Mutating an antibody against a DUF4926 protein

The target was a DUF4926 domain-containing protein from Nostocales, possibly just one domain of it. Its site combined a helical face, where hydrophobic and polar side chains alternated, with strands carrying acidic and aromatic residues.

Target sequence: MSELPKEYAMVHIYVATKEREPIVIKGNAEGLCVLINALVSAIAFSDGTAEIFDGKAEFYEVIVRLVNTHEELAPLPYKNVQQ

Starting antibody Fv: VH: EVQLQESGPSLVKPSQTLSLTCSVTGDSVTSIRWSWIRKFPGNKLEYMGYIDRSGSAVYHPSLKSRISITRDTSKNQYYLQLNSVTTEDTATYYCASRNGAVWGAGTTVTVSS VL: DIVLTQSPATLSVTPGDSVSLSCRASQSLVIGLHWYQQKSHESPRLLIKYAMLRSSGIPSRFSGSGSGTDFTLSINSVETEDFGMYFCQQVLAKIRTFGGGTKLEIK

Structure prediction before any mutation:
């Protein structure tokens, strides 16, 4: 509980809940390494994945995609709820 | 503790199908991605492919026409099929987690008449 | 395919020597390289992840360095249990590839 294990890729990703809020990524060293590798794979091969665990040891995949058009980038990752 | 154990025939005739089983204990076969890797005489390692959490597989391009990797979640096993084998498929076959942290002991398969 | 070239093919040393094993990639991996040890009649053992992270239970005399295309596995003060084969593996492509190996043997 005081220190994260070093033998598992542990990552939490906190997405913005509204526009202009920061996205925060927390991870141990291996967790950050699997993310770096997924980013590089996406640049090299158009997609990459990272296998990560959360603080309760639940497994997740992070999917990274290289896109080239506004249409592919859409939709926005948040809702602009004014009303 | 996760453990992997390969099983299957040690001798296969040319043109037949090689079928191997990996039994997974200590984790679910659907929890992570699992690989098949083989080591030829002369210490050359080849990554044959992997099965993902959804049951979809990705194969080495040189094997794609004759390889199949599948699983059975009720038995907690995943499988290798390699069709139309030749003597060049003689190797020690390993199952392993995709991250390389856990390996089976390996099973030697000889392709010979 | 991403080709990994390991050198030397064989390295003969006396216990207590320090050694470096080389792996060169045909394209940049950035950090996407693992190192394995395989002793006779054993399965491969993961030593180093992502160029520099020691796997669980690996002694501190093993270390990895490099990035991009040039990677090094270092063994500080080789012990008798360290003799065997060493392989690098690229983990950038979905289908991994391995180097041809370096045999570490007693002089």
């Amino acid at each position: 509980m005081s220190e994260l294990p070093k033998e598992y890729a542990m990552v939490h990703i906190y997405v913005a809940t509204k526009e202009r809020e920061p996205i925060v990524i927390k991870g141990n060293a291996e967790g950050l390494c699997v993310l770096i590798n997924a980013l590089v794979s996406a640049i090299a091969f158009s997609d990459g994945t990272a296998e990560i665990f959360d603080g309760k040891a639940e497994f997740y995949e992070v999917i990274v995609r290289l896109v080239n058009t506004h249409e592919e980038l859409a939709p926005l990752p948040y809702k602009n709820v004014q009303q | 503790e996760v453990q992997l154990q390969e099983s299957g025939p040690s001798l296969v005739k040319p043109s037949q199908t090689l079928s191997l089983t990996c039994s997974v204990t200590g984790d679910s076969v659907t929890s992570i991605r699992w690989s098949w890797i083989r080591k030829f005489p002369g210490n050359k390692l080849e990554y044959m492919g992997y099965i993902d959490r959804s049951g979809s597989a990705v194969y080495h391009p040189s094997l794609k026409s004759r390889i199949s990797i599948t699983r059975d979640t009720s038995k907690n096993q995943y499988y290798l099929q390699l069709n139309s084998v030749t003597t060049e498929d003689t190797a020690t076959y390993y199952c392993a987690s995709r991250n390389g942290a856990v390996w089976g002991a390996g099973t030697t398969v000889t392709v010979s008449s | 395919d991403i080709v990994l070239t390991q050198s030397p093919a064989t390295l003969s040393v006396t216990p207590g020597d320090s050694v470096s094993l080389s792996c060169r990639a045909s394209q940049s991996l950035v950090i996407g390289l693992h190192w394995y040890q395989q002793k006779s009649h054993e399965s491969p053992r993961l030593l180093i992840k992502y160029a520099m992270l020691r796997s669980s239970g690996i002694p501190s005399r093993f270390s990895g360095s490099g990035s991009g295309t040039d990677f090094t596995l270092s063994i500080n003060s080789v012990e008798t249990e360290d003799f065997g084969m060493y392989f690098c593996q690229q983990v950038l492509a979905k289908i991994r590839t391995f180097g041809g190996g370096t045999k570490l043997e007693i002089k």

HC and LC mark the antibody's heavy and light chains, residues without either label belong to the target, and numbering is sequential along each chain. At the start, the LC lay mainly along the helical face from Ala29 to Phe45, while the HC met the strands around Glu51, Phe59 and Glu61. Nothing was measured: all structures and outcomes here were computed predictions. Each mutant was built from and compared with the running best, initially the starting antibody.

The first mutant, LC Val91Ile, came out level in the prediction and was not kept. Both residues hydrogen-bonded to Asn37 through their backbone, a contact that needs no particular side chain. Isoleucine also leaned against Asn37, with no evident benefit.

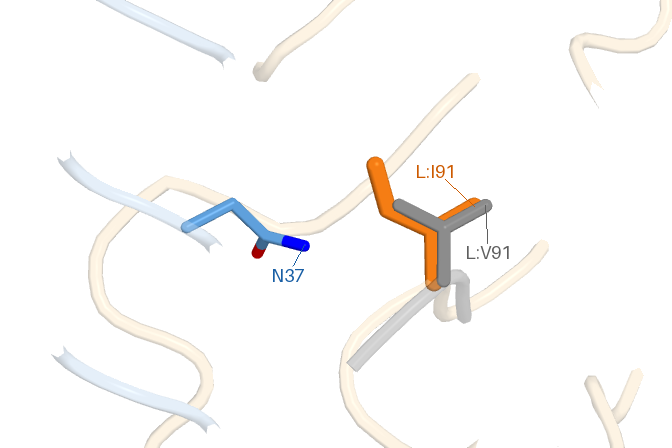
LC Val91Ile beside Asn37, with the old side chain in gray, the new one in orange and the target in blue. The close-ups each come from a single predicted structure, whose polar contacts are dashed; the text counts only contacts that most of the models share.

HC Arg98Lys with LC Leu92Ser was expected to reduce affinity. LC Leu92 had rested against Val40, Ser41 and Phe45, whereas serine retained only the backbone hydrogen bond to Ser41. The lysine lost the arginine's faint contact with Glu51, and HC Arg53 gained a hydrogen bond to the Phe59 backbone. Lost hydrophobic packing was a plausible cause, though this pair could not separate the two mutations.

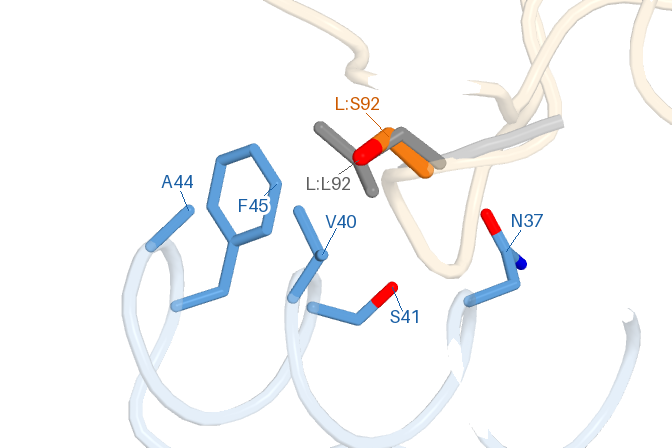
LC Leu92Ser with target residues Val40, Ser41 and Phe45.

Combining LC Gly32Ser and LC Val91Ser made the modelled interface deteriorate sharply. Both positions had faced Asn37, the glycine only grazing it, and the mutant could not be placed reliably on the target. Adding a side chain where glycine had none may have crowded this spot.

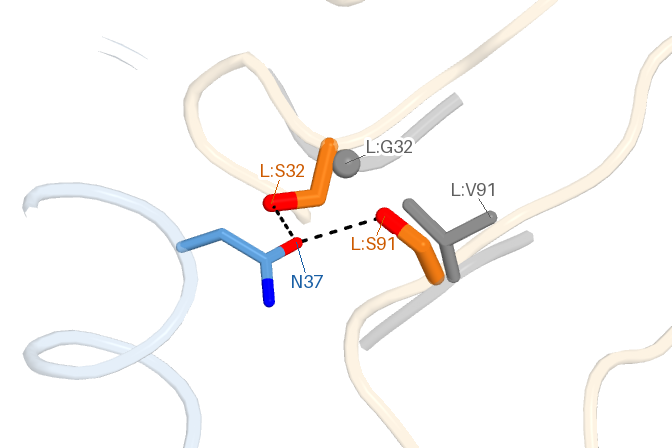
LC Gly32Ser and LC Val91Ser around target Asn37.

LC Leu53Val, in CDR-L2, was expected to hurt. Leucine had reached Ala29, Glu30 and Cys33, but valine only brushed Cys33. Being a carbon shorter, it probably could not span the gap to the helix.

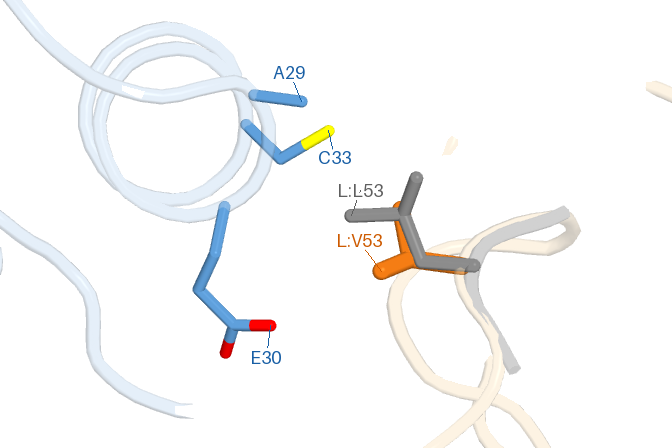
LC Leu53Val opposite target Ala29, Glu30 and Cys33.

In the same loop, LC Tyr50Val came out far behind in the prediction. The tyrosine had lain across Cys33, Val34 and Asn37, and with valine no dependable binding arrangement emerged. A small branched side chain presumably could not replace the broad surface of the ring.

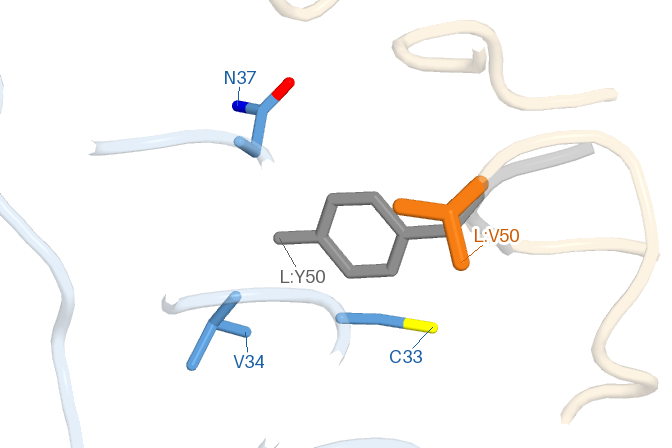
LC Tyr50Val overlaid on the earlier pose, with target Cys33, Val34 and Asn37.

The LC Leu92Phe mutant was expected to be a weaker binder. Its position on the target was uncertain, so no new contacts could be assigned. Since phenylalanine is also hydrophobic, the result suggested that the patch formed by Val40, Ser41 and Phe45 was sensitive to shape, and suited leucine better than a rigid ring.

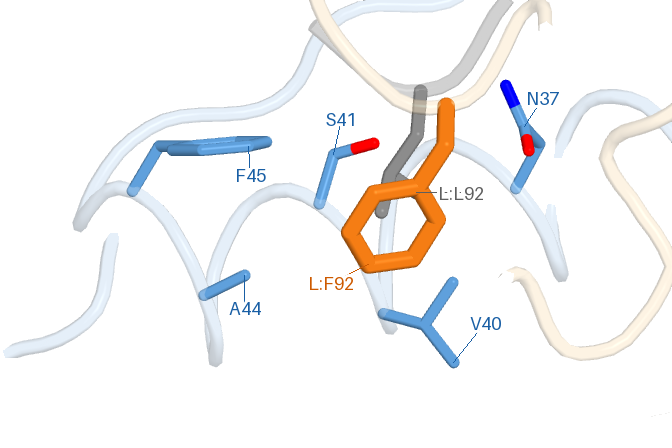
LC Leu92Phe near target Val40, Ser41 and Phe45.

LC Lys49Glu with LC Met52Leu left predicted affinity essentially unchanged, and the running best stayed. The framework lysine's salt bridge to Glu30 disappeared, as did the methionine's marginal contact with Cys33. That even a charge reversal was tolerated suggested the bridge contributed little, as is common where water competes for charged groups.

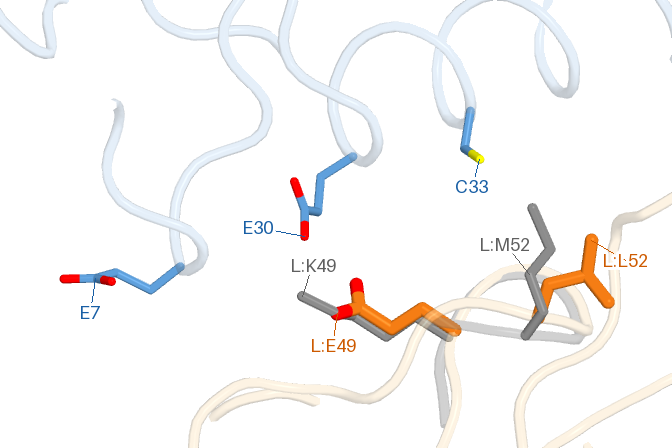
LC Lys49Glu and LC Met52Leu with target Glu7, Glu30 and Cys33.

HC Ser31Tyr together with LC Tyr50Ile was expected to reduce affinity greatly. The serine had only skimmed Phe59, whereas LC Tyr50 had covered part of the helix, and the mutant found no convincing placement. The resemblance to LC Tyr50Val pointed to the missing ring, although the HC mutation may have contributed.

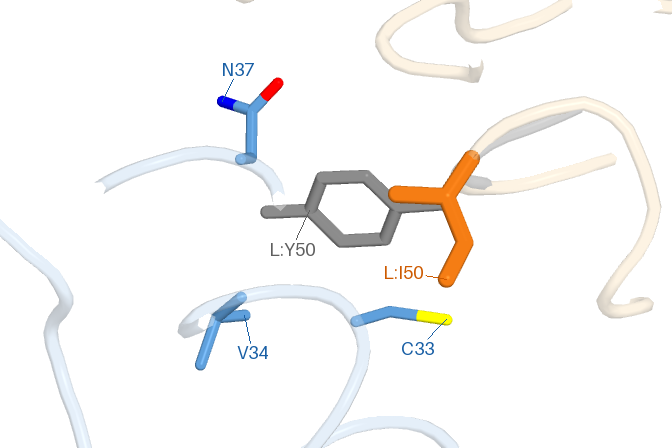
LC Tyr50Ile overlaid on the earlier pose, with target Cys33, Val34 and Asn37.

LC Leu92Ser on its own fell far behind in the prediction. Without leucine against Val40 and Phe45, the complex was no longer well defined, supporting a need for hydrophobic contact there. The contacts did not clearly explain why the same mutation had cost less alongside HC Arg98Lys.

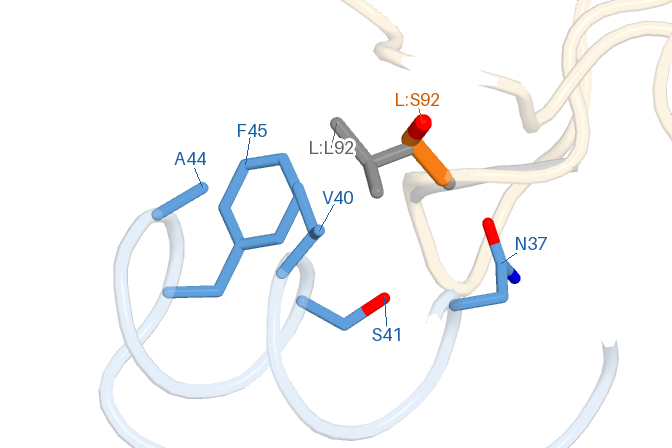
LC Leu92Ser superimposed on the earlier pose, near target Val40, Ser41 and Phe45.

With LC Gly32Lys and LC Leu92Asp, the modelled interface deteriorated severely. No trustworthy arrangement remained to inspect. One mutation put a long side chain in place of glycine near Asn37, and the other put a charge where leucine had covered a hydrophobic patch. Either could have been responsible.

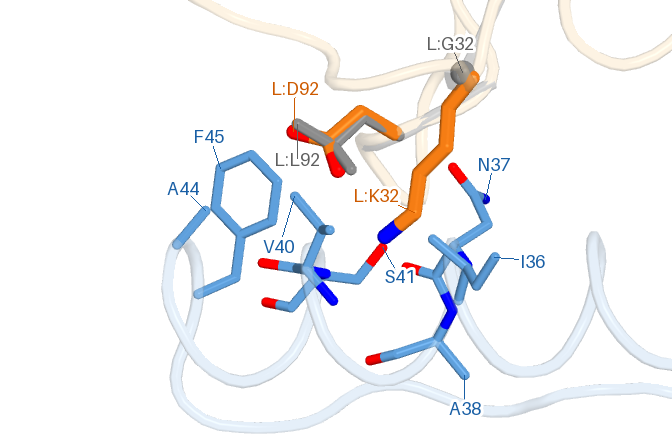
LC Gly32Lys and LC Leu92Asp superimposed on the earlier pose, near target Asn37, Val40, Ser41 and Phe45.

HC Arg98Tyr with LC Val91Ser was expected to make little difference and was not carried forward. The tyrosine gave up the arginine's slight contact with Glu51, while serine kept the backbone hydrogen bond to Asn37 and also bonded to it through its side chain. Tolerance of serine here cast suspicion on LC Gly32Ser in the earlier double serine mutant.

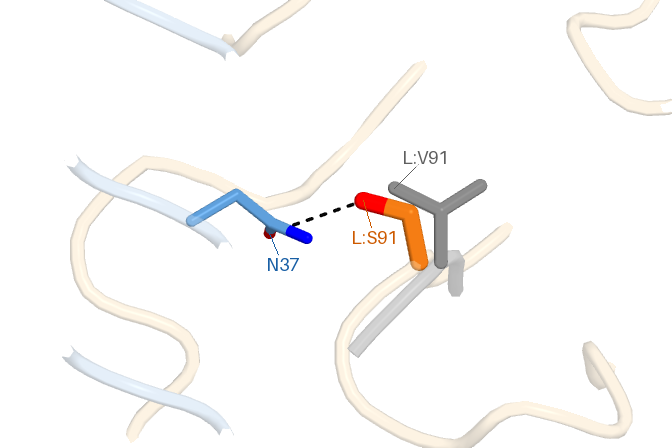
LC Val91Ser beside target Asn37.

LC Lys94Arg, in CDR-L3, tied with the running best in the prediction and was set aside. Lysine had formed a salt bridge with Asp47, but arginine made no lasting contact despite having the same charge. This bridge too appeared dispensable.

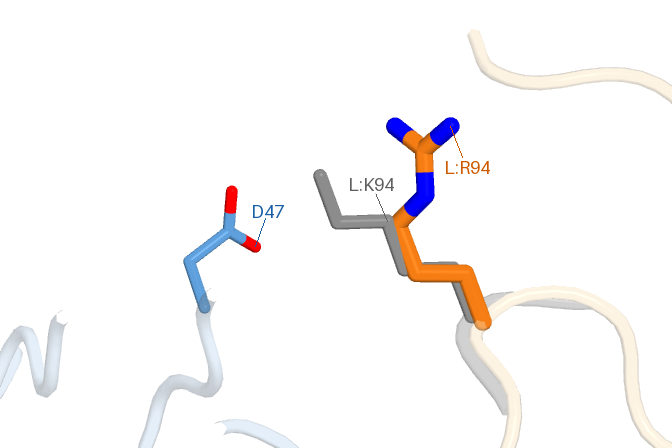
LC Lys94Arg with target Asp47.

HC Arg33Tyr, in CDR-H1, was expected to enhance affinity and became the running best. Arginine had formed salt bridges with Glu51 and Glu61 and a hydrogen bond to Thr49. Tyrosine instead settled against Glu51, Phe59 and Glu61 and hydrogen-bonded to Glu61. Around it, HC Ile32 gained contact with Phe53, HC Arg53 bonded to the Phe59 backbone, and HC Arg98 took over the salt bridge to Glu51. The ring probably suited this partly aromatic, partly acidic surface by providing both packing and a polar tip.

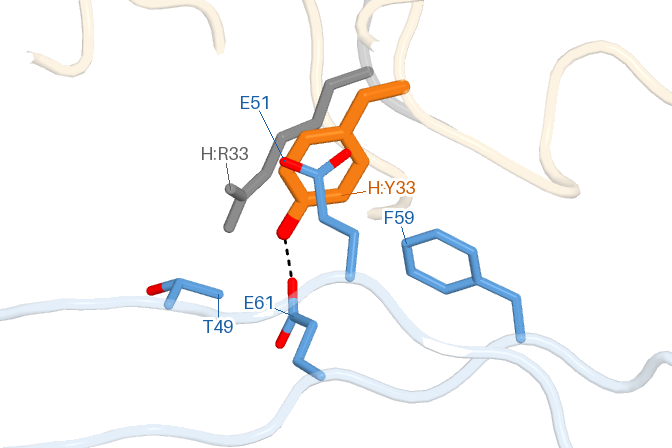
HC Arg33Tyr among target Thr49, Glu51, Phe59 and Glu61.

Adding HC Thr30Ser and HC Ser31Arg improved the modelled interface again, and both joined HC Tyr33 in the running best. HC position 30 had no stable contact before or after. Where HC Ser31 had scarcely reached Phe59, arginine lay against Phe53 and hydrogen-bonded to the Ala57 backbone. HC Arg53 also gained a salt bridge to Glu61. The new arginine's reach was the likelier explanation, but neither mutation was tested alone.

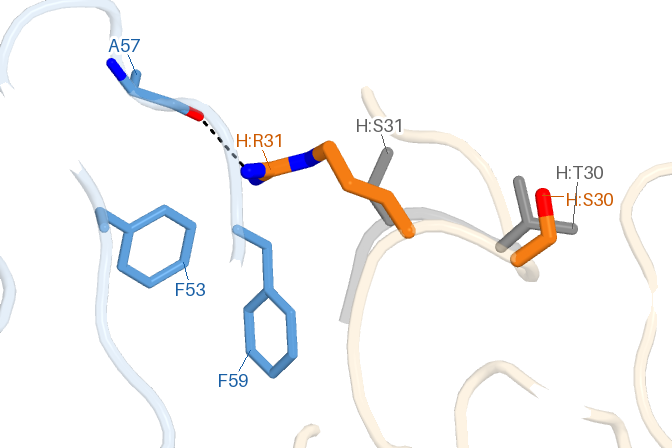
HC Thr30Ser and HC Ser31Arg with target Phe53, Ala57 and Phe59.

LC Lys49Asn with LC Leu92Ala came out behind this new running best in the prediction. Asparagine lost the contacts with Glu30, and alanine kept only the backbone hydrogen bond to Ser41. Because the Glu30 bridge had seemed expendable earlier, uncovering Val40 and Phe45 was the more probable cause.

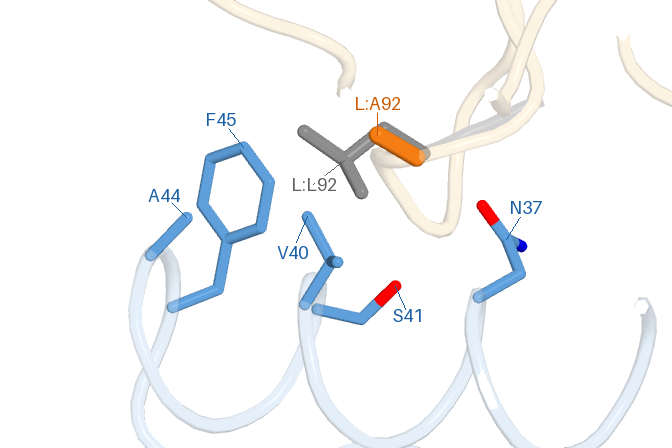
LC Leu92Ala facing target Val40, Ser41 and Phe45.

The mutant carrying LC Gln27Met and LC Leu92Trp was expected to be a much weaker binder. Methionine lost a glancing contact with Phe45. Tryptophan still touched Val40 and Phe45 and kept the backbone bond, but its packing shifted from Ser41 to Ala44. These modest changes did not account for so large a loss, though excess bulk would agree with the phenylalanine result.

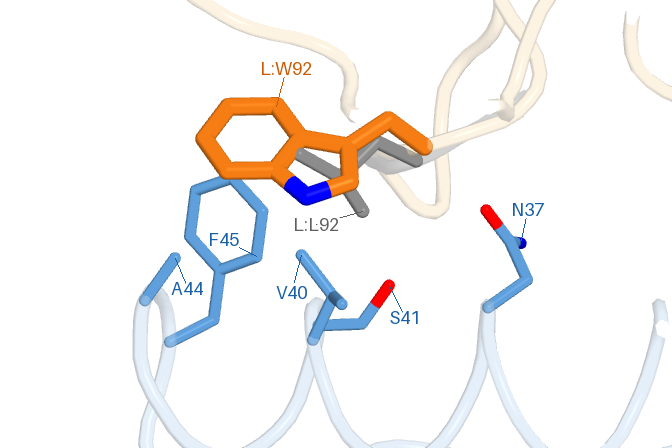
LC Leu92Trp with target Val40, Ser41, Ala44 and Phe45.

LC Tyr50Asp was expected to hurt badly. In the running best, the tyrosine covered Glu30, Cys33, Val34 and Asn37, whereas aspartate packed only against Cys33 and hydrogen-bonded to Asn37. Contacts shifted elsewhere too: HC Arg31 and HC Ile32 left Phe53, and HC Tyr33 left Phe59. New contacts from HC Arg31 to Phe59, the HC Tyr33 backbone to Glu51, and LC Lys49 to the Lys6 backbone did not compensate. The ring may therefore have helped seat both chains.

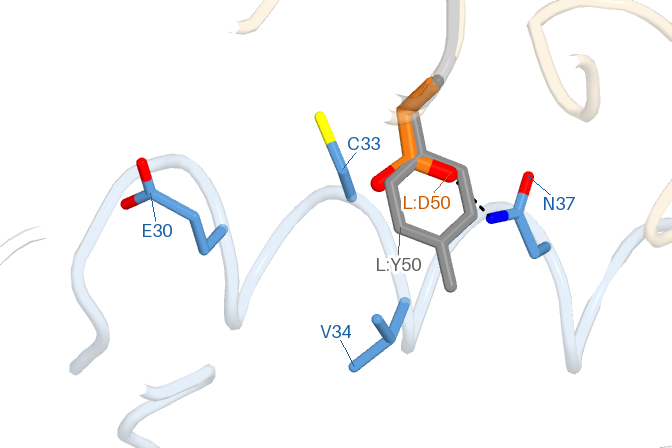
LC Tyr50Asp opposite target Glu30, Cys33, Val34 and Asn37.

Pairing HC Tyr33Val with LC Tyr50Phe was expected to reduce affinity. Valine touched only Glu51, giving up Phe59 and Glu61, and HC Arg53 lost its bridge to Glu61. Phenylalanine lost Glu30 but preserved the packing against Cys33, Val34 and Asn37. This suggested that most of the cost lay in the HC, without establishing that the LC hydroxyl was unnecessary.

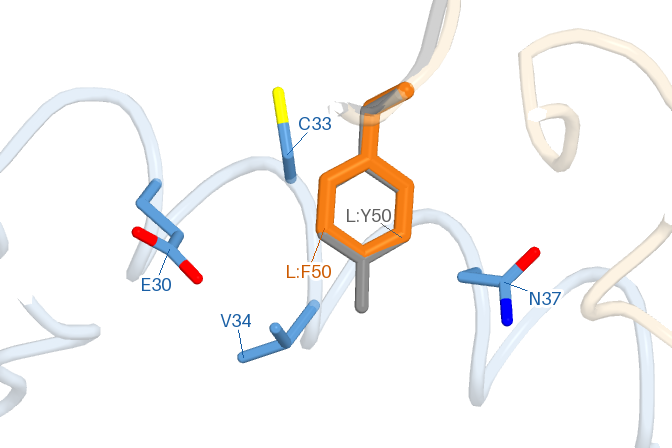
LC Tyr50Phe beside target Glu30, Cys33, Val34 and Asn37.

The best design overall carried HC Thr30Ser, HC Ser31Arg and HC Arg33Tyr, with the LC unchanged. It came out far ahead of the starting antibody in the prediction, although confidence in its interface was only moderate.

Final sequence: VH: EVQLQESGPSLVKPSQTLSLTCSVTGDSVSRIYWSWIRKFPGNKLEYMGYIDRSGSAVYHPSLKSRISITRDTSKNQYYLQLNSVTTEDTATYYCASRNGAVWGAGTTVTVSS VL: DIVLTQSPATLSVTPGDSVSLSCRASQSLVIGLHWYQQKSHESPRLLIKYAMLRSSGIPSRFSGSGSGTDFTLSINSVETEDFGMYFCQQVLAKIRTFGGGTKLEIK

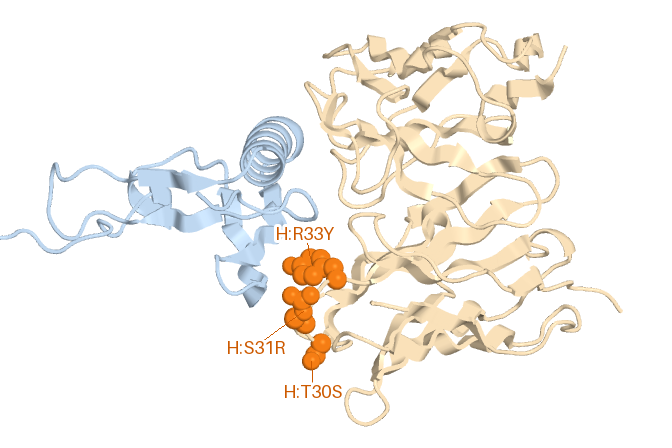
The whole final complex, with the target in pale blue, the antibody in pale orange and the mutated side chains as orange spheres.

On the target's strands, the predictions favored side chains that could both pack and hydrogen-bond: tyrosine at HC 33 against Glu51, Phe59 and Glu61, and probably arginine at HC 31 against Phe53 and the Ala57 backbone. HC Arg53 and HC Arg98 supplied charged partners for the two glutamates. On the helical face, they favored an aromatic ring at LC 50, with tyrosine the best supported, a leucine long enough to reach the helix at LC 53, and leucine at LC 92 over Val40 and Phe45.

LC 91 tolerated some variation, and the salt bridges from LC Lys49 and LC Lys94 seemed to matter little. The changes to avoid, according to the predictions, were removing the ring at LC 50 or probably at HC 33, shortening LC 53, placing a small, polar or bulky aromatic residue at LC 92, and, less certainly, adding a side chain at LC Gly32.